# Fitting a nanobody to thymidylate synthase

How does a binder cover exposed aromatic and aliphatic side chains while satisfying the histidines and charged residues among them? That is the problem posed by this largely helical site on thymidylate synthase from Clostridiaceae. All structures and outcomes here are computed, and none is measured in a laboratory.

Target sequence: MKILIICSKSGGRFFQGEAFVKTDGIFANERVIPNFRNILYREDELEKNQHDLIEKECLFSEKVVQIVHLPNTYDILIDDPLEYFVEDFKYHDLAIAIGIHEDILIELPRLISKSGGKALIVPLESRTWLTKWVRDKTIEGCNKYNIEYAFPKPFCALEHGDFNLINNFIDEFRVGRPKFRLFVDKDKTILKAKVLITTPCGNLYNISKKLEGKKLGKEAKEAVAKYWHSFSCLGDVQIDPEVGDTIVHIGGHIHYSAIDDAEIIYIDK

Starting nanobody: QLQLVESGGGLVQAGGSMRLSCAASRNEFLFYMGWHRQAPGKQRELVAKIIMNVIEYADSVKGRFTISRDNTKNTVYLQMNSLKVEDTAVYYCAAQTFEDPGLYWGQGTQVTVSS

A model of the two together, with the target as the first chain:
Amino acid sequence: MKILIICSKSGGRFFQGEAFVKTDGIFANERVIPNFRNILYREDELEKNQHDLIEKECLFSEKVVQIVHLPNTYDILIDDPLEYFVEDFKYHDLAIAIGIHEDILIELPRLISKSGGKALIVPLESRTWLTKWVRDKTIEGCNKYNIEYAFPKPFCALEHGDFNLINNFIDEFRVGRPKFRLFVDKDKTILKAKVLITTPCGNLYNISKKLEGKKLGKEAKEAVAKYWHSFSCLGDVQIDPEVGDTIVHIGGHIHYSAIDDAEIIYIDK
Amino acid sequence: QLQLVESGGGLVQAGGSMRLSCAASRNEFLFYMGWHRQAPGKQRELVAKIIMNVIEYADSVKGRFTISRDNTKNTVYLQMNSLKVEDTAVYYCAAQTFEDPGLYWGQGTQVTVSS
């Protein structure tokens, strides 16, 4: 599966006090893209040979064929969204659109379909990134061009659903709602923690290393809370009225509850 | 279940300083800790909060108030400097667990700033 990433240039992010925050470059450029370089490149070899990751920066995998950075400054009315793209889209199977202007997003189904795109993931790290009306218009465009879609809120809530290409993305890239496999001795001590599905922000790899030596249950869950807390989640801190909670808290709960949902393998019996 | 206990309130002269403390009754790693206040006849408003390592202040207190957190004791502090009469309110500690979407509240501590 070939991936197109569409995001905004690096820039400031403001919490909900920003009346006109239409884009976000921070989540994509400081969390998702660096993490995808590690996942897509080879998780198991990261600790053995980190120099290979550096030398292939432009090729973190043959899987991410292009990263498109849109500007942070827009006219009040966008007549032609193509004017904001520096280059044409390369052929891809699935596009991920992160923190881009809503008027550009509405046109994406049409634009990606011209380059082979058959699925679109639009992560929502803030209540301000996407209005219901724009989401409905984007879905209309996806249906018109026979494009699968997902709007995970937050991105680490992405899981299997009714769309086959999106399910295949999760399976091939092992990214979405976090899942551990825990190897536990007879005393319920975690000997090893494998990441089966990592979160898009990459926090789960740091957490997994900190689980070794912890008791399964409360001690392991508190370790998740501690190490998730020390890695800055970029989710919105304000209550999202659609979900009745903050996006950052939903992300935190997702990581915390991954211990309860973990695959447990008992050894040394 | 989770209980929050505020301390440090009282009477202070305008221009003075005061430090509030709030301790959680359980030794668990909390998701969110913060301070809200309610002045007479007004609605409760956010003063300051810490979520992870991100700090947020109400505009009315920026530069005068400082929130800090001791995760080893599950305790949050509010250092209030350059106090004004309009800072007079009941100050409530708030916390959130990783499990629950709702906030837990303390009983509040009175802060009175006299001119």
């Amino acid at each position: 599966m070939k991936i197109l990433i569409i995001c905004s240039k690096s820039g400031g992010r403001f919490f909900q006090g920003e009346a006109f925050v239409k884009t976000d470059g921070i989540f994509a450029n400081e969390r998702v893209i660096p993490n995808f370089r590690n996942i897509l490149y080879r998780e198991d070899e990261l600790e053995k040979n980190q120099h290979d990751l550096i030398e292939k920066e432009c090729l973190f995998s043959e899987k991410v064929v292009q990263i498109v950075h849109l500007p942070n400054t827009y006219d009040i009315l966008i007549d032609d969204p193509l004017e904001y793209f520096v280059e044409d889209f390369k052929y891809h199977d699935l596009a991920i659109a992160i923190g881009i202007h809503e008027d550009i997003l509405i046109e994406l189904p049409r634009l990606i379909s011209k380059s082979g795109g058959k699925a679109l993931i639009v992560p929502l790290e803030s209540r301000t990134w996407l209005t219901k009306w724009v989401r409905d218009k984007t879905i209309e465009g996806c249906n018109k061009y026979n494009i699968e879609y997902a709007f995970p809120k937050p991105f680490c809530a992405l899981e299997h659903g009714d769309f086959n290409l999106i399910n295949n993305f999760i399976d091939e890239f092992r990214v979405g709602r976090p899942k551990f496999r825990l190897f536990v001795d007879k005393d319920k001590t975690i000997l090893k923690a494998k990441v089966l599905i990592t979160t898009p922000c990459g926090n789960l790899y740091n957490i997994s290393k900190k689980l070794e030596g912890k008791k399964l249950g409360k001690e392991a869950k508190e370790a998740v809370a501690k190490y998730w807390h020390s890695f800055s989640c970029l989710g919105d801190v304000q209550i999202d009225p659609e979900v009745g909670d903050t996006i950052v808290h939903i992300g935190g709960h997702i990581h915390y509850s991954a211990i309860d949902d973990a695959e447990i393998i008992y050894i040394d019996k | 279940q989770l209980q929050l206990v505020e301390s440090g309130g009282g009477l202070v002269q305008a221009g003075g300083s005061m430090r509030l403390s709030c301790a959680a009754s359980r030794n668990e790693f909390l998701f969110y800790m913060g301070w809200h206040r309610q002045a007479p006849g007004k609605q409760r408003e956010l003063v300051a909060k810490i979520i992870m390592n991100v700090i947020e202040y109400a505009d009315s207190v920026k530069g005068r108030f400082t929130i800090s957190r001791d995760n080893t004791k599950n305790t949050v502090y509010l250092q209030m400097n350059s106090l004004k009469v309009e800072d007079t309110a009941v100050y409530y500690c708030a916390a959130q667990t990783f499990e629950d979407p709702g906030l837990y509240w303390g009983q509040g501590t009175q802060v009175t700033v006299s001119s």

Numbering is sequential along each chain, without an antibody scheme. Each candidate is made from and compared with the template, the best design so far.

## 1. What does Lys49Ser/Glu56Asp do in CDR2?

Predicted affinity falls. In the template, Lys49 hydrogen-bonds to the backbone of target Val237, and Glu56 to target Gln238. Shorter side chains may not reach, although the candidate cannot be placed reliably enough to tell.

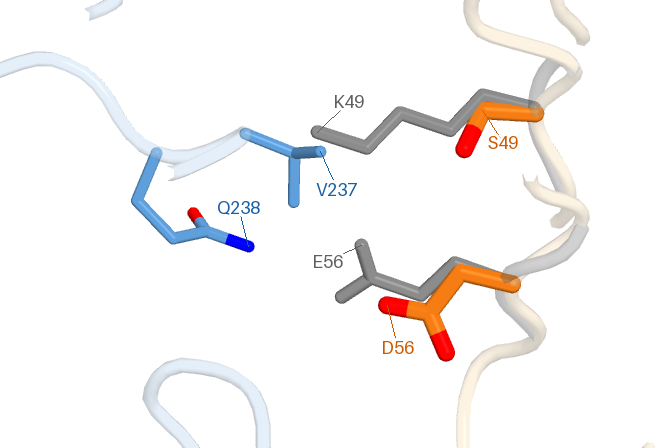
Lys49Ser/Glu56Asp overlaid on the template's pose near Val237 and Gln238, with old side chains gray, new ones orange and target residues blue. Dashes in these pictures mark polar contacts in a single prediction; the text follows the consensus of the predictions, so the two can differ.

## 2. How does Met52Asp fare?

It is expected to be a much weaker binder. Met52 in CDR2 lies against target Trp228, His229, Ser232 and Cys233. No dependable pose emerges with aspartate, perhaps because burying its charge there is costly.

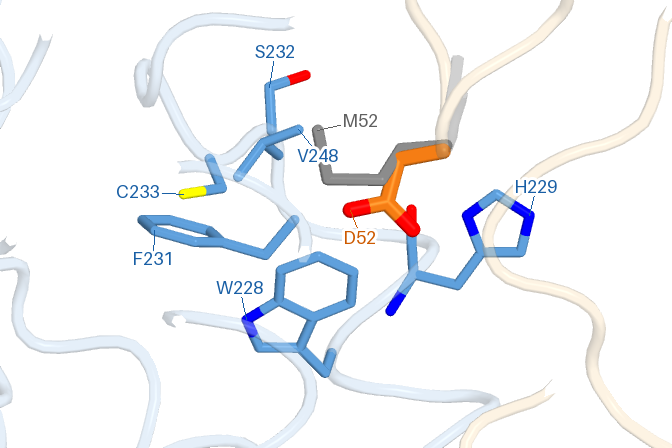
Met52Asp overlaid on the template's pose beside target Trp228, His229 and Ser232.

## 3. What follows from Phe29Leu/Ile51Thr?

Predicted affinity falls sharply. Phe29 in CDR1 covers target Ala225, Lys226 and His229, while Ile51 in CDR2 meets target Val237 and Val248. Both changes remove nonpolar surface, a possible cause, but the new contacts are uncertain.

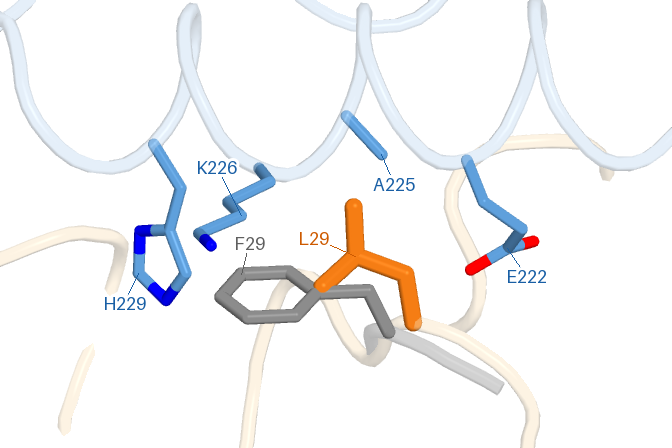
Phe29Leu superimposed on the template's pose near target Ala225, Lys226 and His229.

## 4. How does CDR3 respond to Glu99Asp/Asp100Ile?

A much weaker binder is expected, with no trustworthy pose. The template's Glu99 forms a salt bridge with target Lys221, and its Asp100 backbone hydrogen-bonds to target His249. The changes may disturb either link.

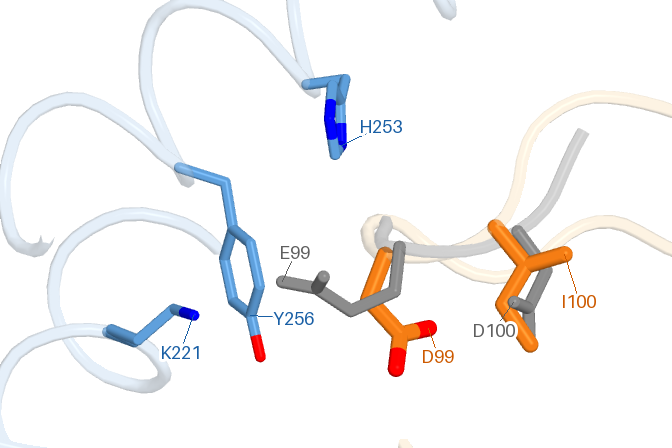
Glu99Asp/Asp100Ile with target Lys221, His253 and Tyr256.

## 5. What happens with Phe29Arg/Pro101Leu?

Predicted affinity falls steeply. A charged chain replaces the ring beside target Ala225 and His229, and leucine replaces the rigid CDR3 proline against target Asp245. With the resulting pose uncertain, neither change can be singled out.

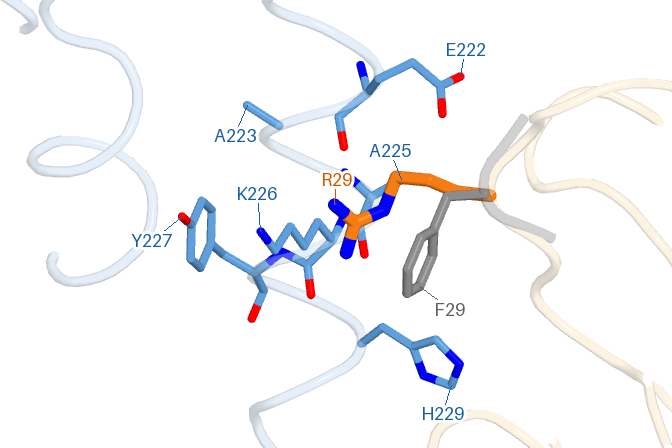
Phe29Arg overlaid on the template's pose near target Glu222, Lys226 and His229.

## 6. What is the effect of Gln96Ser/Phe98Trp?

This candidate is expected to bind far more weakly. In the template's CDR3, Gln96 hydrogen-bonds to target His249, and Phe98 nestles among target Ala225, Trp228, Gly252 and Tyr256. Serine may be too short or tryptophan too bulky, though no reliable pose confirms either.

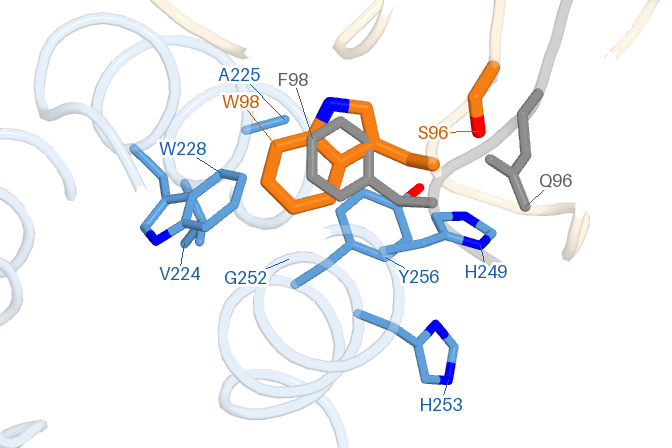
Gln96Ser/Phe98Trp among target Trp228, His249, Gly252 and Tyr256.

## 7. Where does Phe31Leu/Phe98Arg lead?

It brings a large fall in predicted affinity and an unresolved pose. Phe31 in CDR1 ordinarily meets target Trp228, Val248 and His249, sharing the tryptophan with binder Phe98. Losing both rings while adding a charge probably suits this patch poorly.

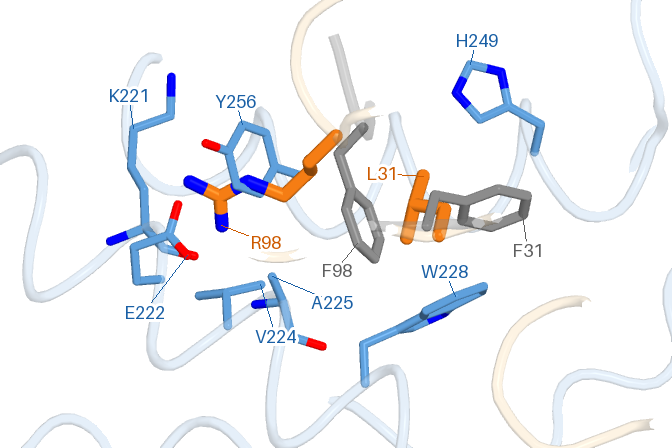
Phe31Leu/Phe98Arg superimposed on the template's pose near target Trp228, His249 and Tyr256.

## 8. What does Tyr32Ser do in CDR1?

Predicted affinity rises sharply, and this candidate becomes the template. Neither tyrosine nor serine keeps a consistent contact with the target, so direct contacts do not explain the gain. The smaller residue might let the neighboring loops settle differently.

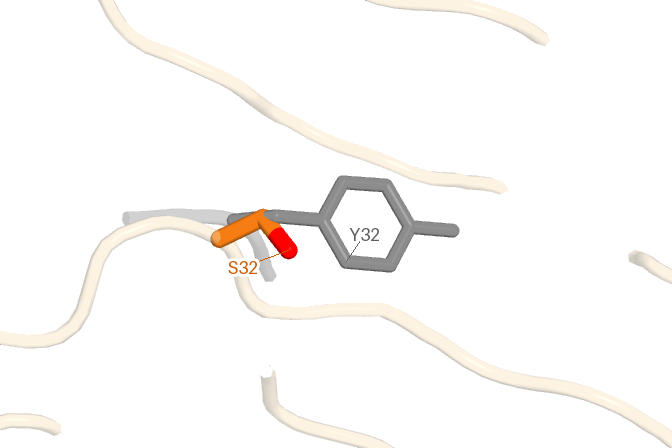
Tyr32Ser, with no target residue near enough to draw.

## 9. How does Phe29Leu fare alone?

A weaker binder is expected. Leucine keeps the contact with target Ala225 but gives up Lys226, His229 and the backbone hydrogen bond to Glu222. Binder Phe31 and Met52 also lose backbone bonds to target His229, suggesting that position 29 helps seat its neighbors.

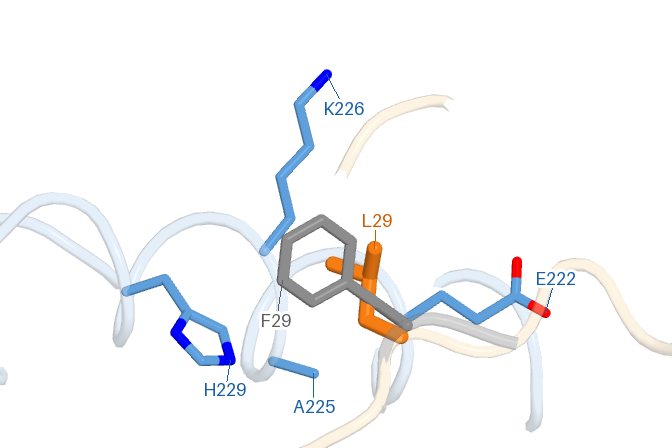
Phe29Leu beside target Glu222, Ala225, Lys226 and His229.

## 10. What comes of Phe29Arg/Glu56Asp?

Predicted affinity falls. Arg29 preserves the ring's contacts and adds a salt bridge to target Glu222. However, Asp56 only grazes target Gln238, where glutamate makes a hydrogen bond, and binder Glu99 loses its bridge to target Lys221. These losses may outweigh the new charge pair.

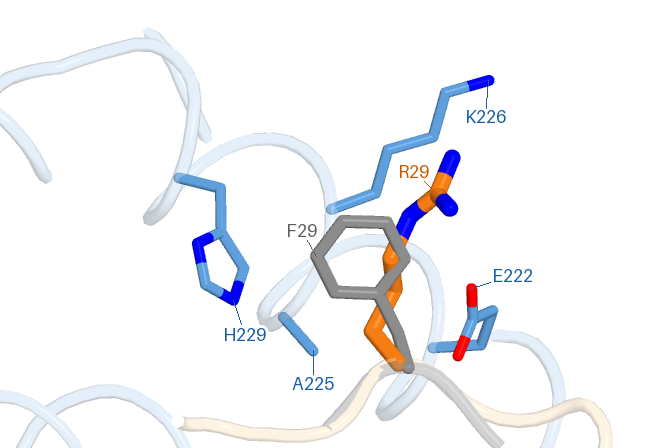
Phe29Arg with target Glu222, Ala225, Lys226 and His229.

## 11. How does the site take Phe31Leu/Phe98Leu?

The candidate is expected to be a weaker binder. The leucines retain most of the packing, including target Trp228, but both positions lose touch with target His229, and binder Phe29 shifts its contacts. Flat rings may fill this surface better than branched chains.

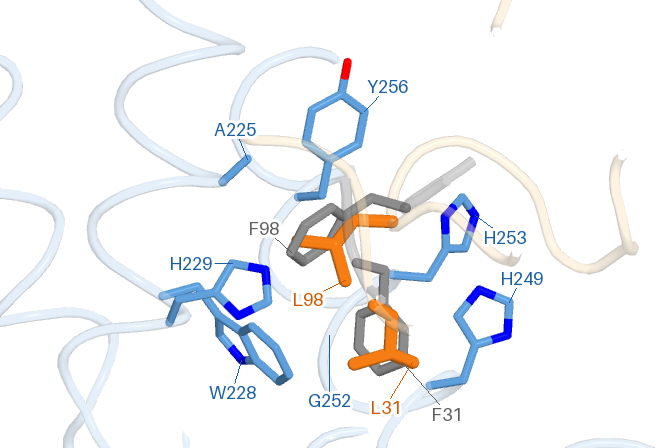
Phe31Leu/Phe98Leu among target Trp228, His229, His249 and Tyr256.

## 12. What about Phe31Glu?

Predicted affinity falls a long way, and no convincing pose remains. The likely reason is that a carboxylate, which favors water, substitutes poorly for a ring pressed against target Trp228, Val248 and His249.

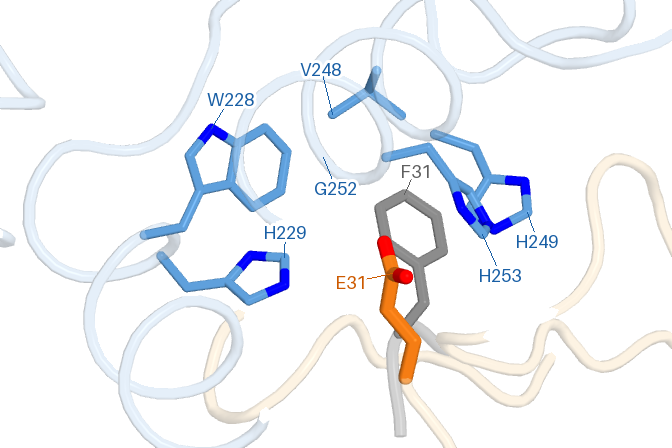
Phe31Glu near target Trp228, Val248 and His249.

## 13. What does Met52Ser/Pro101Ser bring?

A stronger binder is expected, and both changes join the template. Ser52 trades methionine's broad packing and backbone bond for a side-chain hydrogen bond to target His229, while Ser101 stays against target Asp245. Binder Glu28 gains a salt bridge to target Lys218, and Phe29 moves from target Ala225 and Lys226 toward Tyr256. The new polar links may account for the gain.

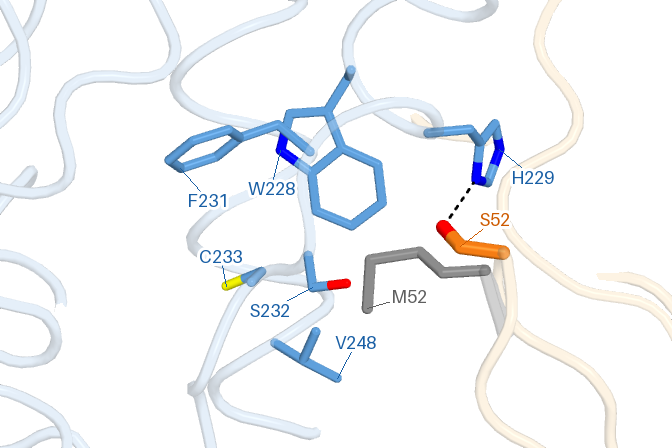
Met52Ser beside target Trp228, His229 and Ser232.

## 14. How does Ser52Trp/Thr97Leu turn out?

Predicted affinity falls sharply. Trp52 still touches target His229 but lacks serine's hydrogen bond, while Leu97 in CDR3 keeps the backbone bond to target His249. The lost bond or added bulk could be responsible, though neither change is tested alone.

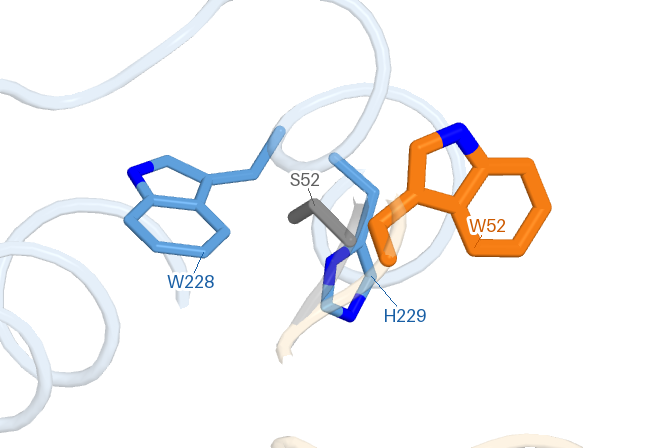
Ser52Trp with target Trp228 and His229.

## 15. What results from Phe31Gln/Glu56Trp?

This one is expected to bind more weakly. Gln31 hydrogen-bonds to the backbone of target His249 but leaves Val248. Trp56 rests on target Val237 and Gln238 without glutamate's hydrogen bond. Binder Glu28 also loses its bridge to target Lys218, and the new contacts apparently do not compensate.

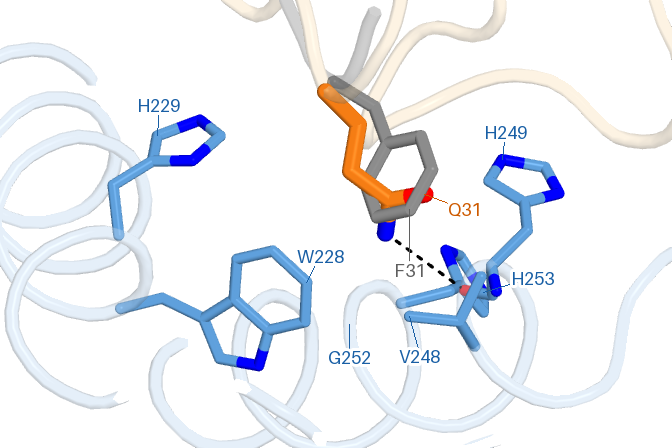
Phe31Gln among target Trp228, Val248 and His249.

## 16. How does Phe29Pro/Glu56Leu compare?

Predicted affinity rises, and the template takes both changes. Position 29 moves from target Lys218, Glu222 and Tyr256 to Glu222, Ala225 and Lys226. Leu56 exchanges a hydrogen bond to target Gln238 for packing against Val237, whose backbone bond with binder Lys49 disappears. Proline may steady CDR1 and leucine may suit the nonpolar valine, but their contributions cannot be separated.

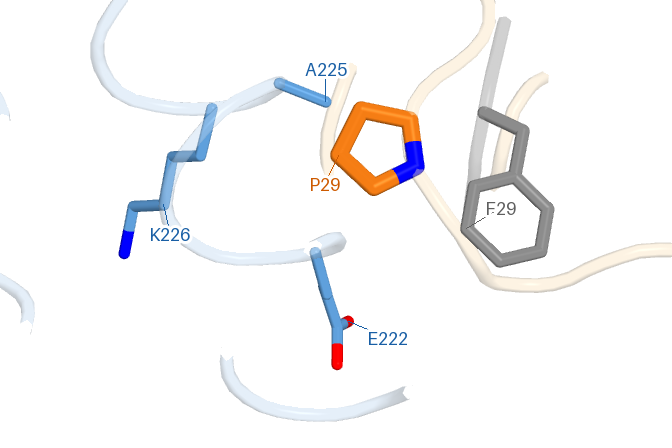
Phe29Pro near target Glu222, Ala225 and Lys226, with the old binder overlaid on the new pose.

## 17. What happens with Val54Leu/Ser101Pro?

Predicted affinity is essentially unchanged, so the template stays. Leu54 in CDR2 reaches target Phe15, where valine has no lasting contact, and proline meets target Asp245 as serine does. Either both changes matter little or they offset each other.

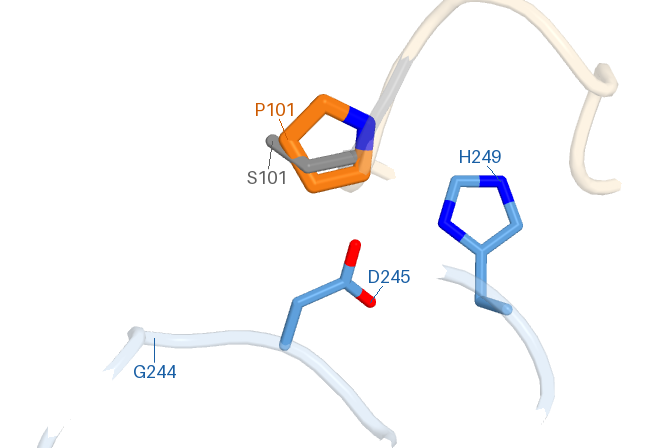
Ser101Pro beside target Gly244, Asp245 and His249.

## Which design comes out ahead?

Candidate 16 does. It carries Phe29Pro/Tyr32Ser/Met52Ser/Glu56Leu/Pro101Ser, has a confidently modelled interface and is expected to be a much stronger binder than the starting nanobody.

Final sequence: QLQLVESGGGLVQAGGSMRLSCAASRNEPLFSMGWHRQAPGKQRELVAKIISNVILYADSVKGRFTISRDNTKNTVYLQMNSLKVEDTAVYYCAAQTFEDSGLYWGQGTQVTVSS

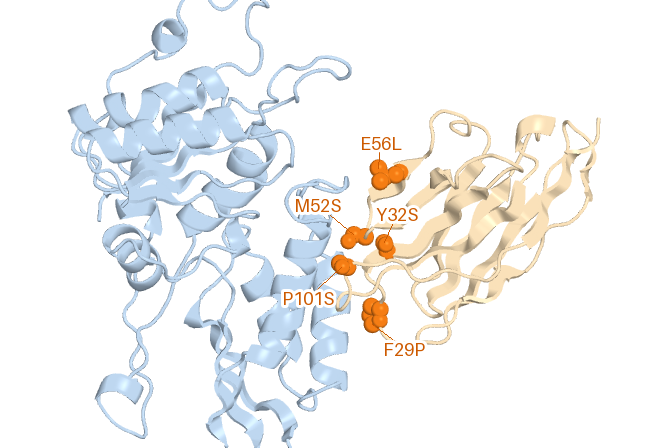
The final complex, with the target pale blue, the binder pale orange and side chains that differ from the start as orange spheres.

## What does this target want from a binder?

The predictions favor phenylalanines at binder positions 31 and 98, covering the target surface around Trp228, Val248, Gly252 and Tyr256. Beside them, the CDR3 backbone hydrogen-bonds to target His249 and His253.

Around that core, they favor a small polar residue at 52 for target His229, proline at 29 against the helix bearing Ala225, and leucine at 56 against Val237, although each preference rests on paired changes. Binder Glu28 supplies a salt bridge to target Lys218. Serine at 32 gives the clearest predicted gain despite lacking a steady contact, while 101 appears to accept serine or proline.

They disfavor acidic side chains at 31 and 52 and leucine at 29. Combinations that replace Phe98, put tryptophan at 52 or place aspartate at 56 or 99 also lower predicted affinity. An added salt bridge or hydrogen bond is best judged alongside whatever the rest of the interface gives up.